One aspartate stands out on this target's binding site: it is the only acidic side chain in a patch otherwise made of basic, small, hydroxyl-bearing or greasy residues. The target is a phage protein from Enterobacterales, and the sequence shown may be only one domain of it. The binder is a small helical protein of 93 residues, and it meets the site mainly through its second and third helices.

Target sequence: MGEIKTKRESRRLSSTLIDTGLELVAKRSEIEGVSKDTAKRHAAAIRGVVHALGGTRSRVIKPGSWVALYARSDSTSTVISNMKFAAVIFEWAGCQQYEDSKFYSDIAIAIRTALAVRG

Starting binder sequence: MSPEERRLQRAFDAFLREFRRLRSPRRKKRLNSRTVDRFAEALDDFADDPRVRRVALRLLRRAIRLRHRVLRQIRRAEAAGGAAAALLDPDDD

Co-folded model of the target and the binder:
């Protein structure tokens, strides 16, 4: 079994934030017993905000990036809804025993901070 | 008031003067977007200065409220069509 190659390939494949977010949605759904329809909504939220942010990993932990995202959007209510669901997923992930749990917690904090600017 | 707070407030006042002068809602929207980007950057750059951060937050909220008004204007003009829609992008003859 190619452990070193498999680890490296797995880390590269899971290094994109969209793919990581979708894996977290699936894991949360399995562990917490989330319905199939709810998991689909969470997955759509992850795709929506990460794609629109266009962010590197360093941008997603900055509250200003998230404020700019919703402030510039023509569909502000949709973006805000997606951000709320993404925050739920990354908050949950930050409480798990994952290698990157702090990174996920930092993302959730950035999103919640940005949502607080709105009021 | 610190020099950074004054700088942010002056930048917002200049934005507001130009925002009020523009007749095109689409031009107002673009100006607003640049202004939001500036204050969002200030929020991150001065995270450790609560006074500057508070000013940036307040000015961002104001800019976002203005954006909502402009977006409503654009949507109403697009829905109405004709002369109303033409005012979104004035002629450049």
């Amino acid at each position: 079994m190619g452990e070193i190659k498999t680890k490296r390939e797995s880390r590269r494949l899971s290094s994109t934030l969209i793919d990581t977010g979708l894996e977290l949605v699936a894991k949360r759904s399995e562990i917490e017993g989330v319905s199939k329809d709810t998991a689909k909504r969470h997955a759509a939220a992850i795709r929506g905000v990460v794609h629109a942010l266009g962010g590197t990993r360093s941008r997603v932990i900055k509250p200003g990036s998230w404020v700019a995202l919703y402030a510039r959007s023509d569909s502000t209510s949709t973006v805000i809804s997606n951000m709320k669901f993404a925050a739920v997923i990354f908050e949950w992930a930050g409480c798990q025993q994952y290698e990157d749990s702090k990174f996920y917690s930092d993302i959730a904090i950035a999103i919640r901070t940005a949502l607080a600017v709105r009021g | 008031m610190s020099p950074e707070e004054r700088r942010l407030q002056r930048a917002f006042d200049a934005f507001l003067r130009e925002f009020r002068r523009l007749r095109s809602p689409r031009r107002k929207k673009r100006l607003n977007s640049r202004t939001v980007d500036r204050f969002a950057e200030a929020l991150d750059d001065f995270a450790d200065d609560p006074r500057v951060r508070r000013v940036a937050l307040r000015l961002l909220r104001r800019a976002i409220r203005l954006r909502h008004r402009v977006l409503r204007q654009i949507r109403r003009a697009e829905a109405a069509g004709g002369a109303a829609a033409a005012l979104l992008d004035p002629d450049d003859d």

That aspartate is the target's D74. Around it lie K62, P63 and G64 at one end, A71 and R72 in the middle, and T113, A116 and V117 on a neighbouring stretch. In the starting model, the binder's K29 and R67 form salt bridges with D74, its D37 pairs with the target's R72, and its leucines and I64 cover the greasy parts. Every structure and binding effect described here comes from calculation; none has been measured.

## D37→E, L57→R and R61→L

What happens when the binder takes D37→E on helix 2, with L57→R and R61→L on helix 3?

The modelled interface deteriorates, so the starting design stays the best design so far. There, D37 forms a salt bridge with the target's R72, while L57 and R61 both lie against V117, R61 also hydrogen-bonding to its backbone. The candidate has no reliable predicted placement, so its new contacts can't be read. One likely problem is the charged arginine at 57, where a greasy leucine had met a greasy valine.

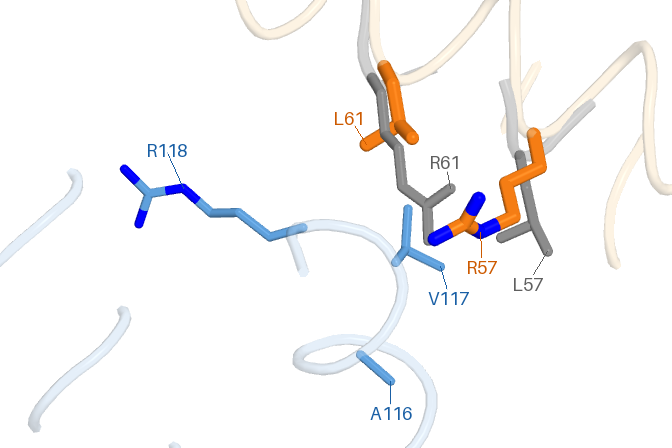
Close-up of the replacements L57→R and R61→L near the target's A116, V117 and R118, with old side chains gray, new ones orange and the target's residues blue. The close-ups each come from a single predicted structure, whose polar contacts are dashed; the text goes by what most predictions agree on, which may be fewer bonds.

## D44→S and H68→T

Can smaller polar side chains serve at D44 on helix 2 and H68 on helix 3?

Here the modelled interface deteriorates again, and neither replacement is kept. In the best design so far, the binder's D44 rests on the target's K62 and hydrogen-bonds to the backbone of G64, whereas H68 only grazes T76. The model gives no dependable pose for the candidate. Serine is shorter than aspartate and carries no charge to attract the lysine, which probably hurts.

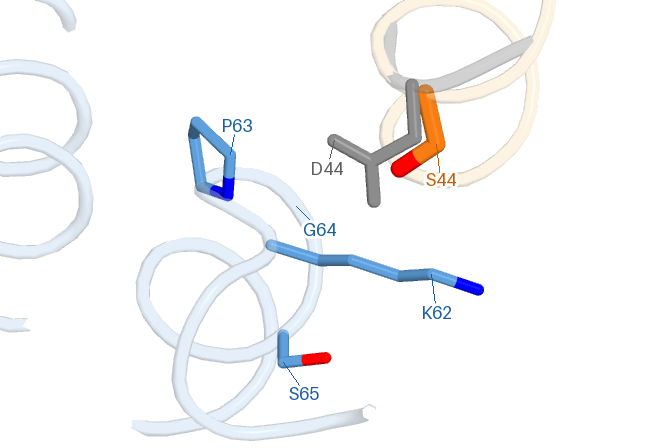
Close-up of D44→S, with the variant laid onto the earlier design's pose, near the target's K62, P63, G64 and S65.

## V36→W, R53→H and R67→W

Do two tryptophans, V36→W on helix 2 and R67→W on helix 3, help when R53→H on helix 3 comes with them?

No: the modelled interface deteriorates, and the starting design remains in front. Its V36 sits against the target's A71, R53 makes only slight contact with T113, and R67 does a great deal, touching A71 and R72, hydrogen-bonding to their backbones and pairing with D74. Tryptophan can't form that salt bridge, a plausible cost, though the candidate's pose is too uncertain to show what replaces it.

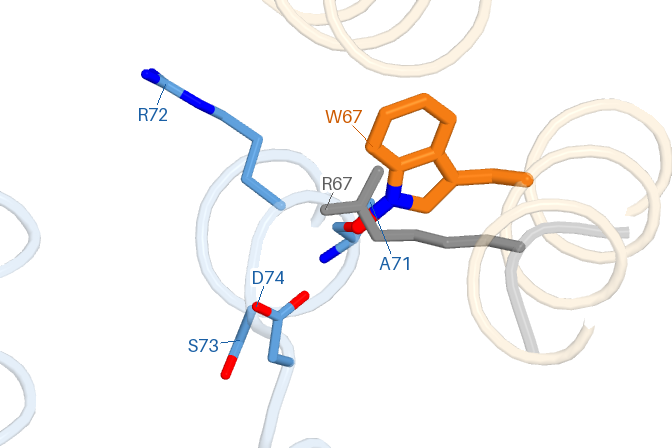
Close-up of R67→W near the target's A71, R72, S73 and D74.

## R61→K and A63→I

On helix 3, what do R61→K and A63→I do together?

With this pair the modelled interface improves, and both replacements are carried forward. The contacts don't explain why. The binder's R61 had hydrogen-bonded to the backbone of the target's V117 and lain against its side chain; K61 touches V117 and G119 only lightly. Position 63 has no steady target contact before or after. Some contacts made by D37, I64 and R67 vanish too, and nothing here separates the effect of one replacement from the other.

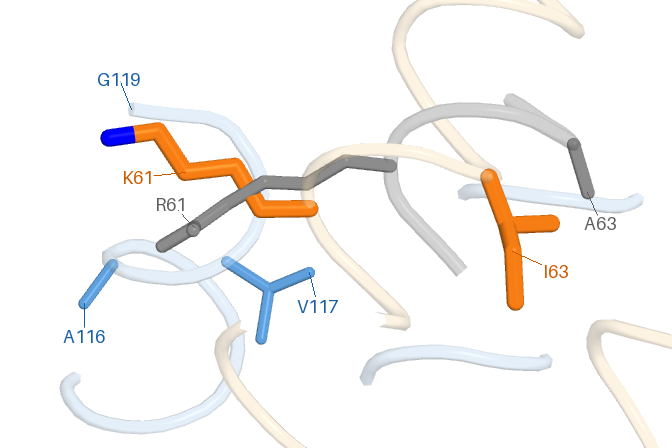
Close-up of R61→K and A63→I near the target's A116, V117 and G119.

## A40→V, L71→R and A84→G

How does the new best design so far take A40→V on helix 2, L71→R on helix 3 and A84→G on helix 4?

Badly: the modelled interface deteriorates by a large margin, and the candidate is dropped. Only A40 has a steady target contact beforehand, resting on G64. Valine is bulkier than alanine, so crowding against that glycine is a reasonable suspicion. Still, the other two replacements could share the blame, and no trustworthy pose exists to settle it.

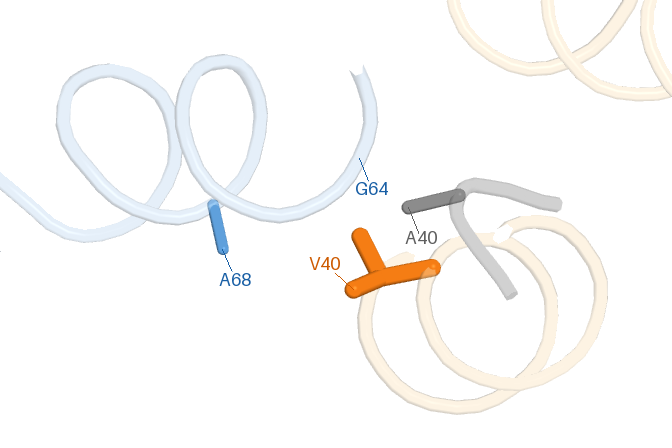
Close-up of A40→V near the target's G64 and A68.

## A47→G, R54→A and D93→S

What follows from A47→G in a loop, R54→A on helix 3 and D93→S near the chain's end?

The modelled interface improves, and all three replacements join the best design so far. None of these binder positions steadily touches the target, either before or after. The contacts therefore give no reason for the gain, and the three can't be told apart.

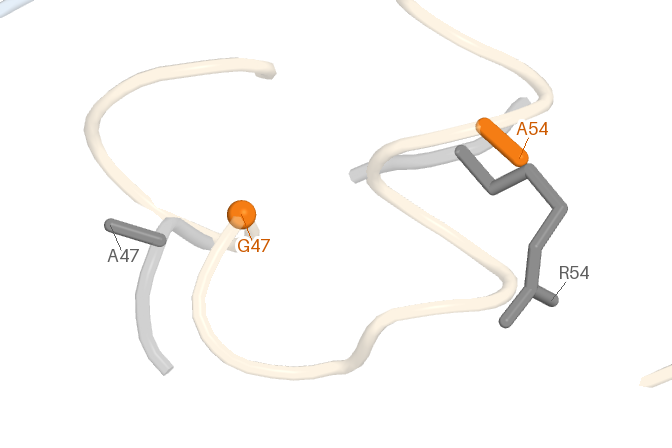
Close-up of A47→G and R54→A, with no target residue close enough to be drawn.

## A40→L, L60→P and K61→M

Would greasier side chains at A40 on helix 2 and K61 on helix 3 pay off, with L60→P beside them?

The modelled interface deteriorates greatly, leaving the best design so far unchanged. In that design, the binder's A40 meets the target's G64, L60 covers V67, and K61 now lies against V117. No reliable pose emerges for the candidate. Proline tends to disrupt a helix, so L60→P is a likely source of trouble, but A40→L and K61→M arrive with it.

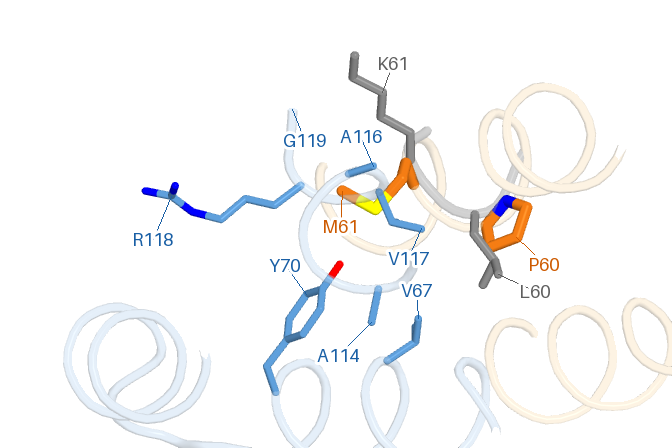
Close-up of L60→P and K61→M, with the variant laid onto the earlier design's pose, near the target's V67, Y70, A114, A116, V117, R118 and G119.

## A40→F, L57→Q and L60→F

Can the interface hold A40→F on helix 2 together with L57→Q and L60→F on helix 3?

It can't, by this prediction: the modelled interface deteriorates by a wide margin and nothing is kept. The three original side chains touch the target's G64, T113 and V67 respectively. Phenylalanine is far larger than alanine, which probably suits the close approach to G64 poorly. The candidate's own contacts remain unknown, for want of a confident pose.

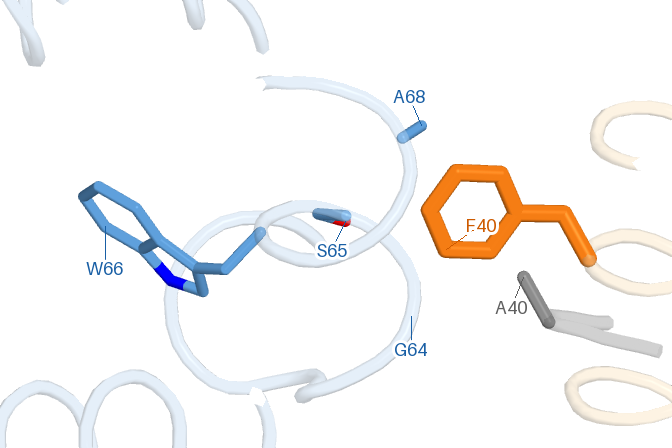
Close-up of A40→F near the target's G64, S65, W66 and A68.

## D44→E, R53→M and L57→K

What if D44 on helix 2 becomes glutamate, while helix 3 takes R53→M and L57→K?

The modelled interface deteriorates, and the best design so far stands. This time the pose is clear enough to read. The binder's E44 still rests on K62 and hydrogen-bonds to the backbone of G64, but no longer packs against that glycine. M53 gives up a hydrogen bond to T113 and lies on V117, where K57 also lands after leaving T113. K61 loses V117, and R67 loses its hydrogen bond to the backbone of A71. V36 and L43 gain some contacts, so the likeliest reading is a shifted fit that doesn't repay its losses.

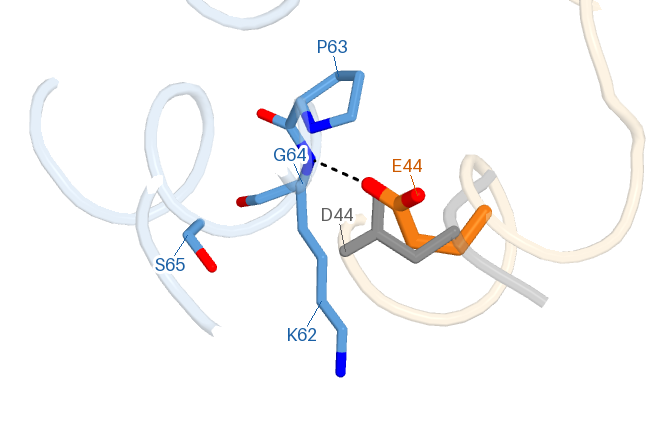
Close-up of D44→E near the target's K62, P63, G64 and S65.

## F12→Y, F15→W and R67→F

Helix 1 takes F12→Y and F15→W, and helix 3 takes R67→F: what is the result?

By a large margin, the modelled interface improves, and all three replacements are carried forward. Neither helix 1 position touches the target. The binder's R67 had hydrogen-bonded to the backbone of A71 and packed on that alanine; F67 keeps only the packing, a sensible role for a greasy ring. Elsewhere, S33 gains hydrogen bonds to R72 through both its backbone and its side chain, and L57 reaches A116. Those gains may matter, but the share due to each replacement is unknown.

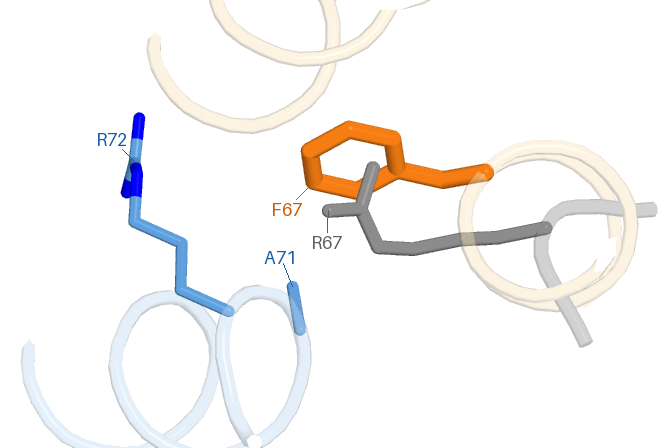
Close-up of R67→F near the target's A71 and R72.

## L43→M, L60→I and I64→L

Do greasy side chains trade places freely, as in L43→M on helix 2 with L60→I and I64→L on helix 3?

Not here: the modelled interface deteriorates greatly, and the candidate is set aside. In the best design so far, the binder's L43 covers P63, L60 covers V67, and I64 touches Y70, A71 and V117. All three replacements stay greasy, so shape rather than polarity is the natural suspect. The pose is too uncertain to confirm it.

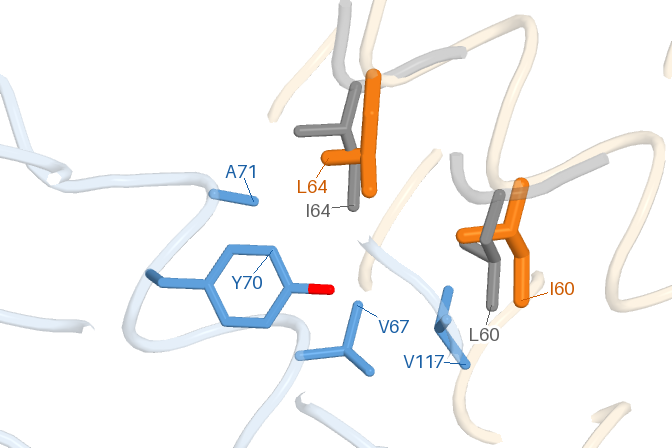
Close-up of L60→I and I64→L near the target's V67, Y70, A71 and V117.

## D37→Y, A40→S and I64→M

And if helix 2 takes D37→Y and A40→S while helix 3 takes I64→M?

Again the modelled interface deteriorates by a large margin, so none of these is kept. The binder's D37 forms a salt bridge with the target's R72, and neutral tyrosine can't replace it, a probable loss. A40 had met G64, and I64 had touched Y70, A71 and V117. What the new side chains do is unclear, since the model commits to no pose.

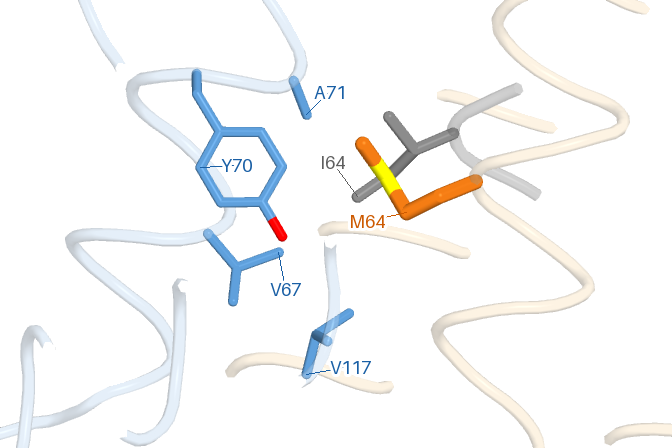
Close-up of I64→M near the target's V67, Y70, A71 and V117.

## L43→Y, L71→M and R75→L

What becomes of the design with L43→Y on helix 2 and L71→M and R75→L on helix 3?

A large loss: the modelled interface deteriorates, and the best design so far keeps its place. There, the binder's L43 lies on P63, L71 only brushes A71, and R75 forms a salt bridge with D74, the site's lone acid. Leucine has no charge to offer D74, which probably counts against the candidate, although its pose can't be trusted in detail.

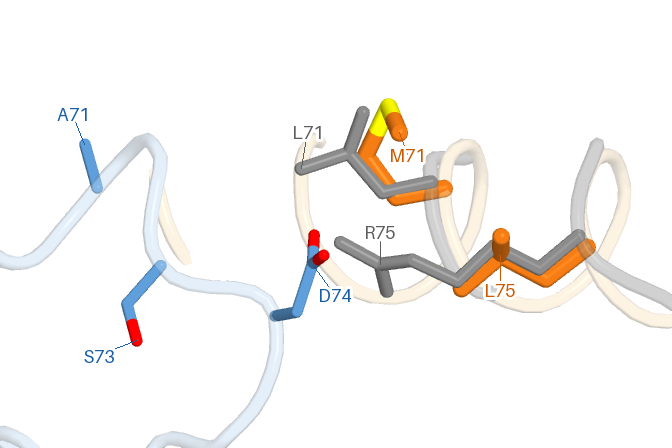
Close-up of L71→M and R75→L, with the variant laid onto the earlier design's pose, near the target's A71, S73 and D74.

## L43→N, K61→D and L71→Q

Can more polar side chains work at L43 on helix 2 and L71 on helix 3, with K61→D also on helix 3?

The modelled interface deteriorates greatly, and all three replacements are rejected. The binder's L43 and K61 had packed on the target's P63 and V117, with L71 in slight contact with A71. Polar asparagine is a poor match for greasy proline, a likely part of the cost. No dependable pose shows how the rest divides.

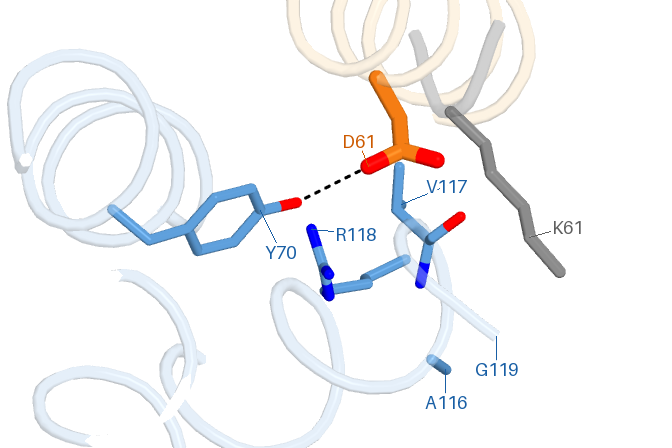
Close-up of K61→D near the target's Y70, A116, V117, R118 and G119.

## R38→S, G47→A and F67→M

How does the design respond to R38→S on helix 2, G47→A in the loop and F67→M on helix 3?

The modelled interface deteriorates, and by a lot, so the best design so far is untouched. Of the three, only F67 has a steady target contact, against A71. Methionine is greasy too but lacks the aromatic ring, which may matter. The other two replacements could be to blame instead, and the uncertain pose doesn't help.

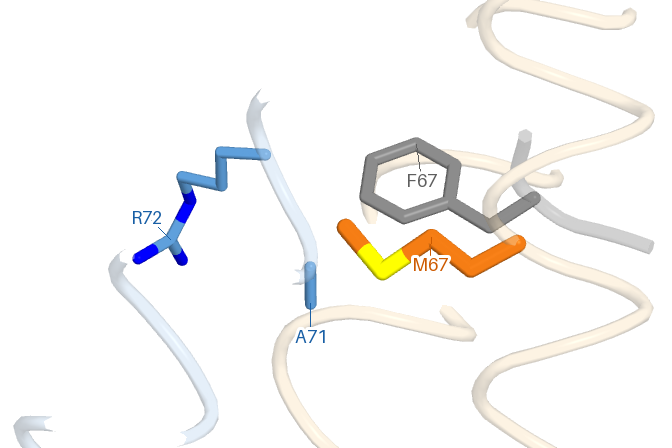
Close-up of F67→M near the target's A71 and R72.

## D37→E, D44→E and R75→H

Does keeping the acid but lengthening it work, with D37→E and D44→E on helix 2 and R75→H on helix 3?

It doesn't: the modelled interface deteriorates by a large margin, and the candidate is discarded. Three polar contacts are at stake: the binder's D37 with R72, D44 with K62 and the backbone of G64, and R75 with D74. Histidine is less reliably charged than arginine, so the pairing with D74 probably weakens. No confident pose shows which change costs most.

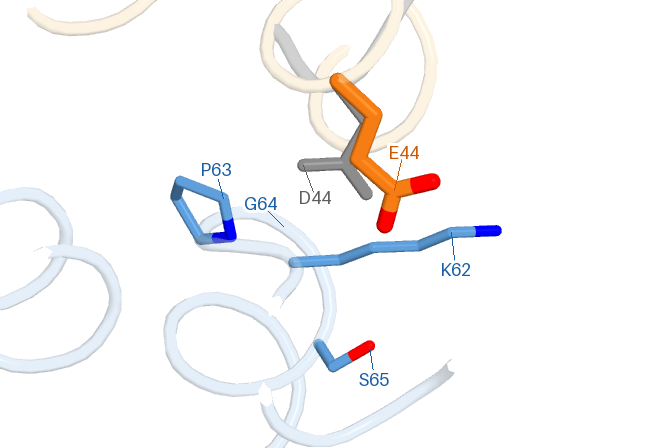
Close-up of D44→E, with the variant laid onto the earlier design's pose, near the target's K62, P63, G64 and S65.

## D37→Q, I64→V and H68→Y

What do D37→Q on helix 2 and I64→V and H68→Y on helix 3 bring?

They bring a large loss: the modelled interface deteriorates, and none is kept. The pose is readable. The binder's Q37 has no steady contact, so the salt bridge with R72 is gone, as expected for an uncharged side chain. V64, smaller than isoleucine, keeps V117 but loses Y70 and A71. Y68 still packs on Y70 and hydrogen-bonds to its backbone, and adds T76 and R118, while S33 loses its hydrogen bonds to R72. The new contacts evidently don't compensate in the prediction.

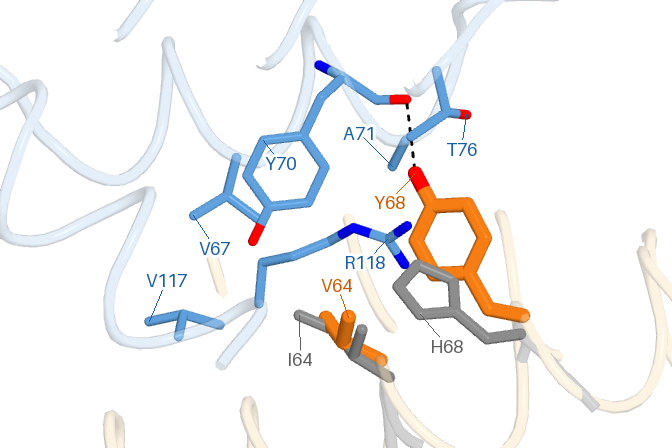
Close-up of I64→V and H68→Y, with the old binder laid onto the new pose, near the target's V67, Y70, A71, T76, V117 and R118.

## What the target wants

The best design overall is the one that gained F12→Y, F15→W and R67→F, on top of R61→K, A63→I, A47→G, R54→A and D93→S. Its modelled interface is far better than the starting one.

Final binder sequence: MSPEERRLQRAYDAWLREFRRLRSPRRKKRLNSRTVDRFAEALDDFGDDPRVRAVALRLLKRIIRLFHRVLRQIRRAEAAGGAAAALLDPDDS

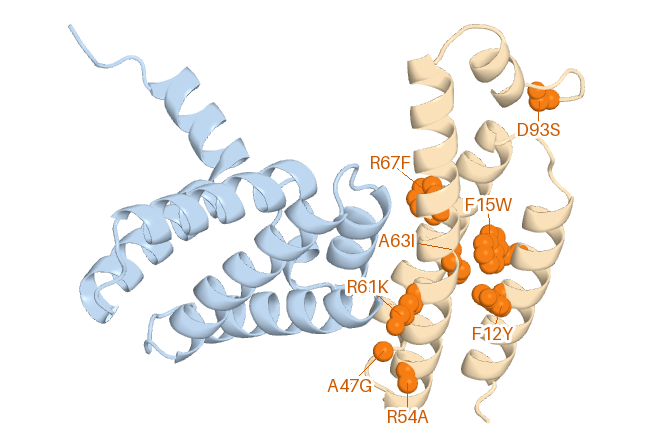
The whole final complex, with the target pale blue, the binder pale orange and the side chains that differ from the start shown as orange spheres.

Which binder positions carry this interface? On helix 2, the predictions favor aspartate at 37, facing the target's R72, and at 44, facing K62 and the backbone of G64. Glutamate keeps the charge but does worse in every candidate that includes it. Position 40 favors alanine against G64: valine, leucine, phenylalanine and even small, polar serine all appear in losing candidates. Leucine is favored at 43, over P63.

On helix 3, the predictions favor leucine at 57 and 60 and isoleucine at 64, covering T113, A116, V67, Y70, A71 and V117. Even close greasy relatives fail at 60 and 64, so greasiness alone isn't enough. Lysine is the best seen at 61 and phenylalanine at 67, while arginine at 75 answers D74.

What should a binder avoid? Bulk facing G64, polar side chains over the greasy patch, and the loss of charges that pair with R72 and D74. Because replacements always came in groups, each of these is a leaning, not a proven rule. Some gains came with changes that never touch the target, a reminder that contacts alone don't explain every prediction.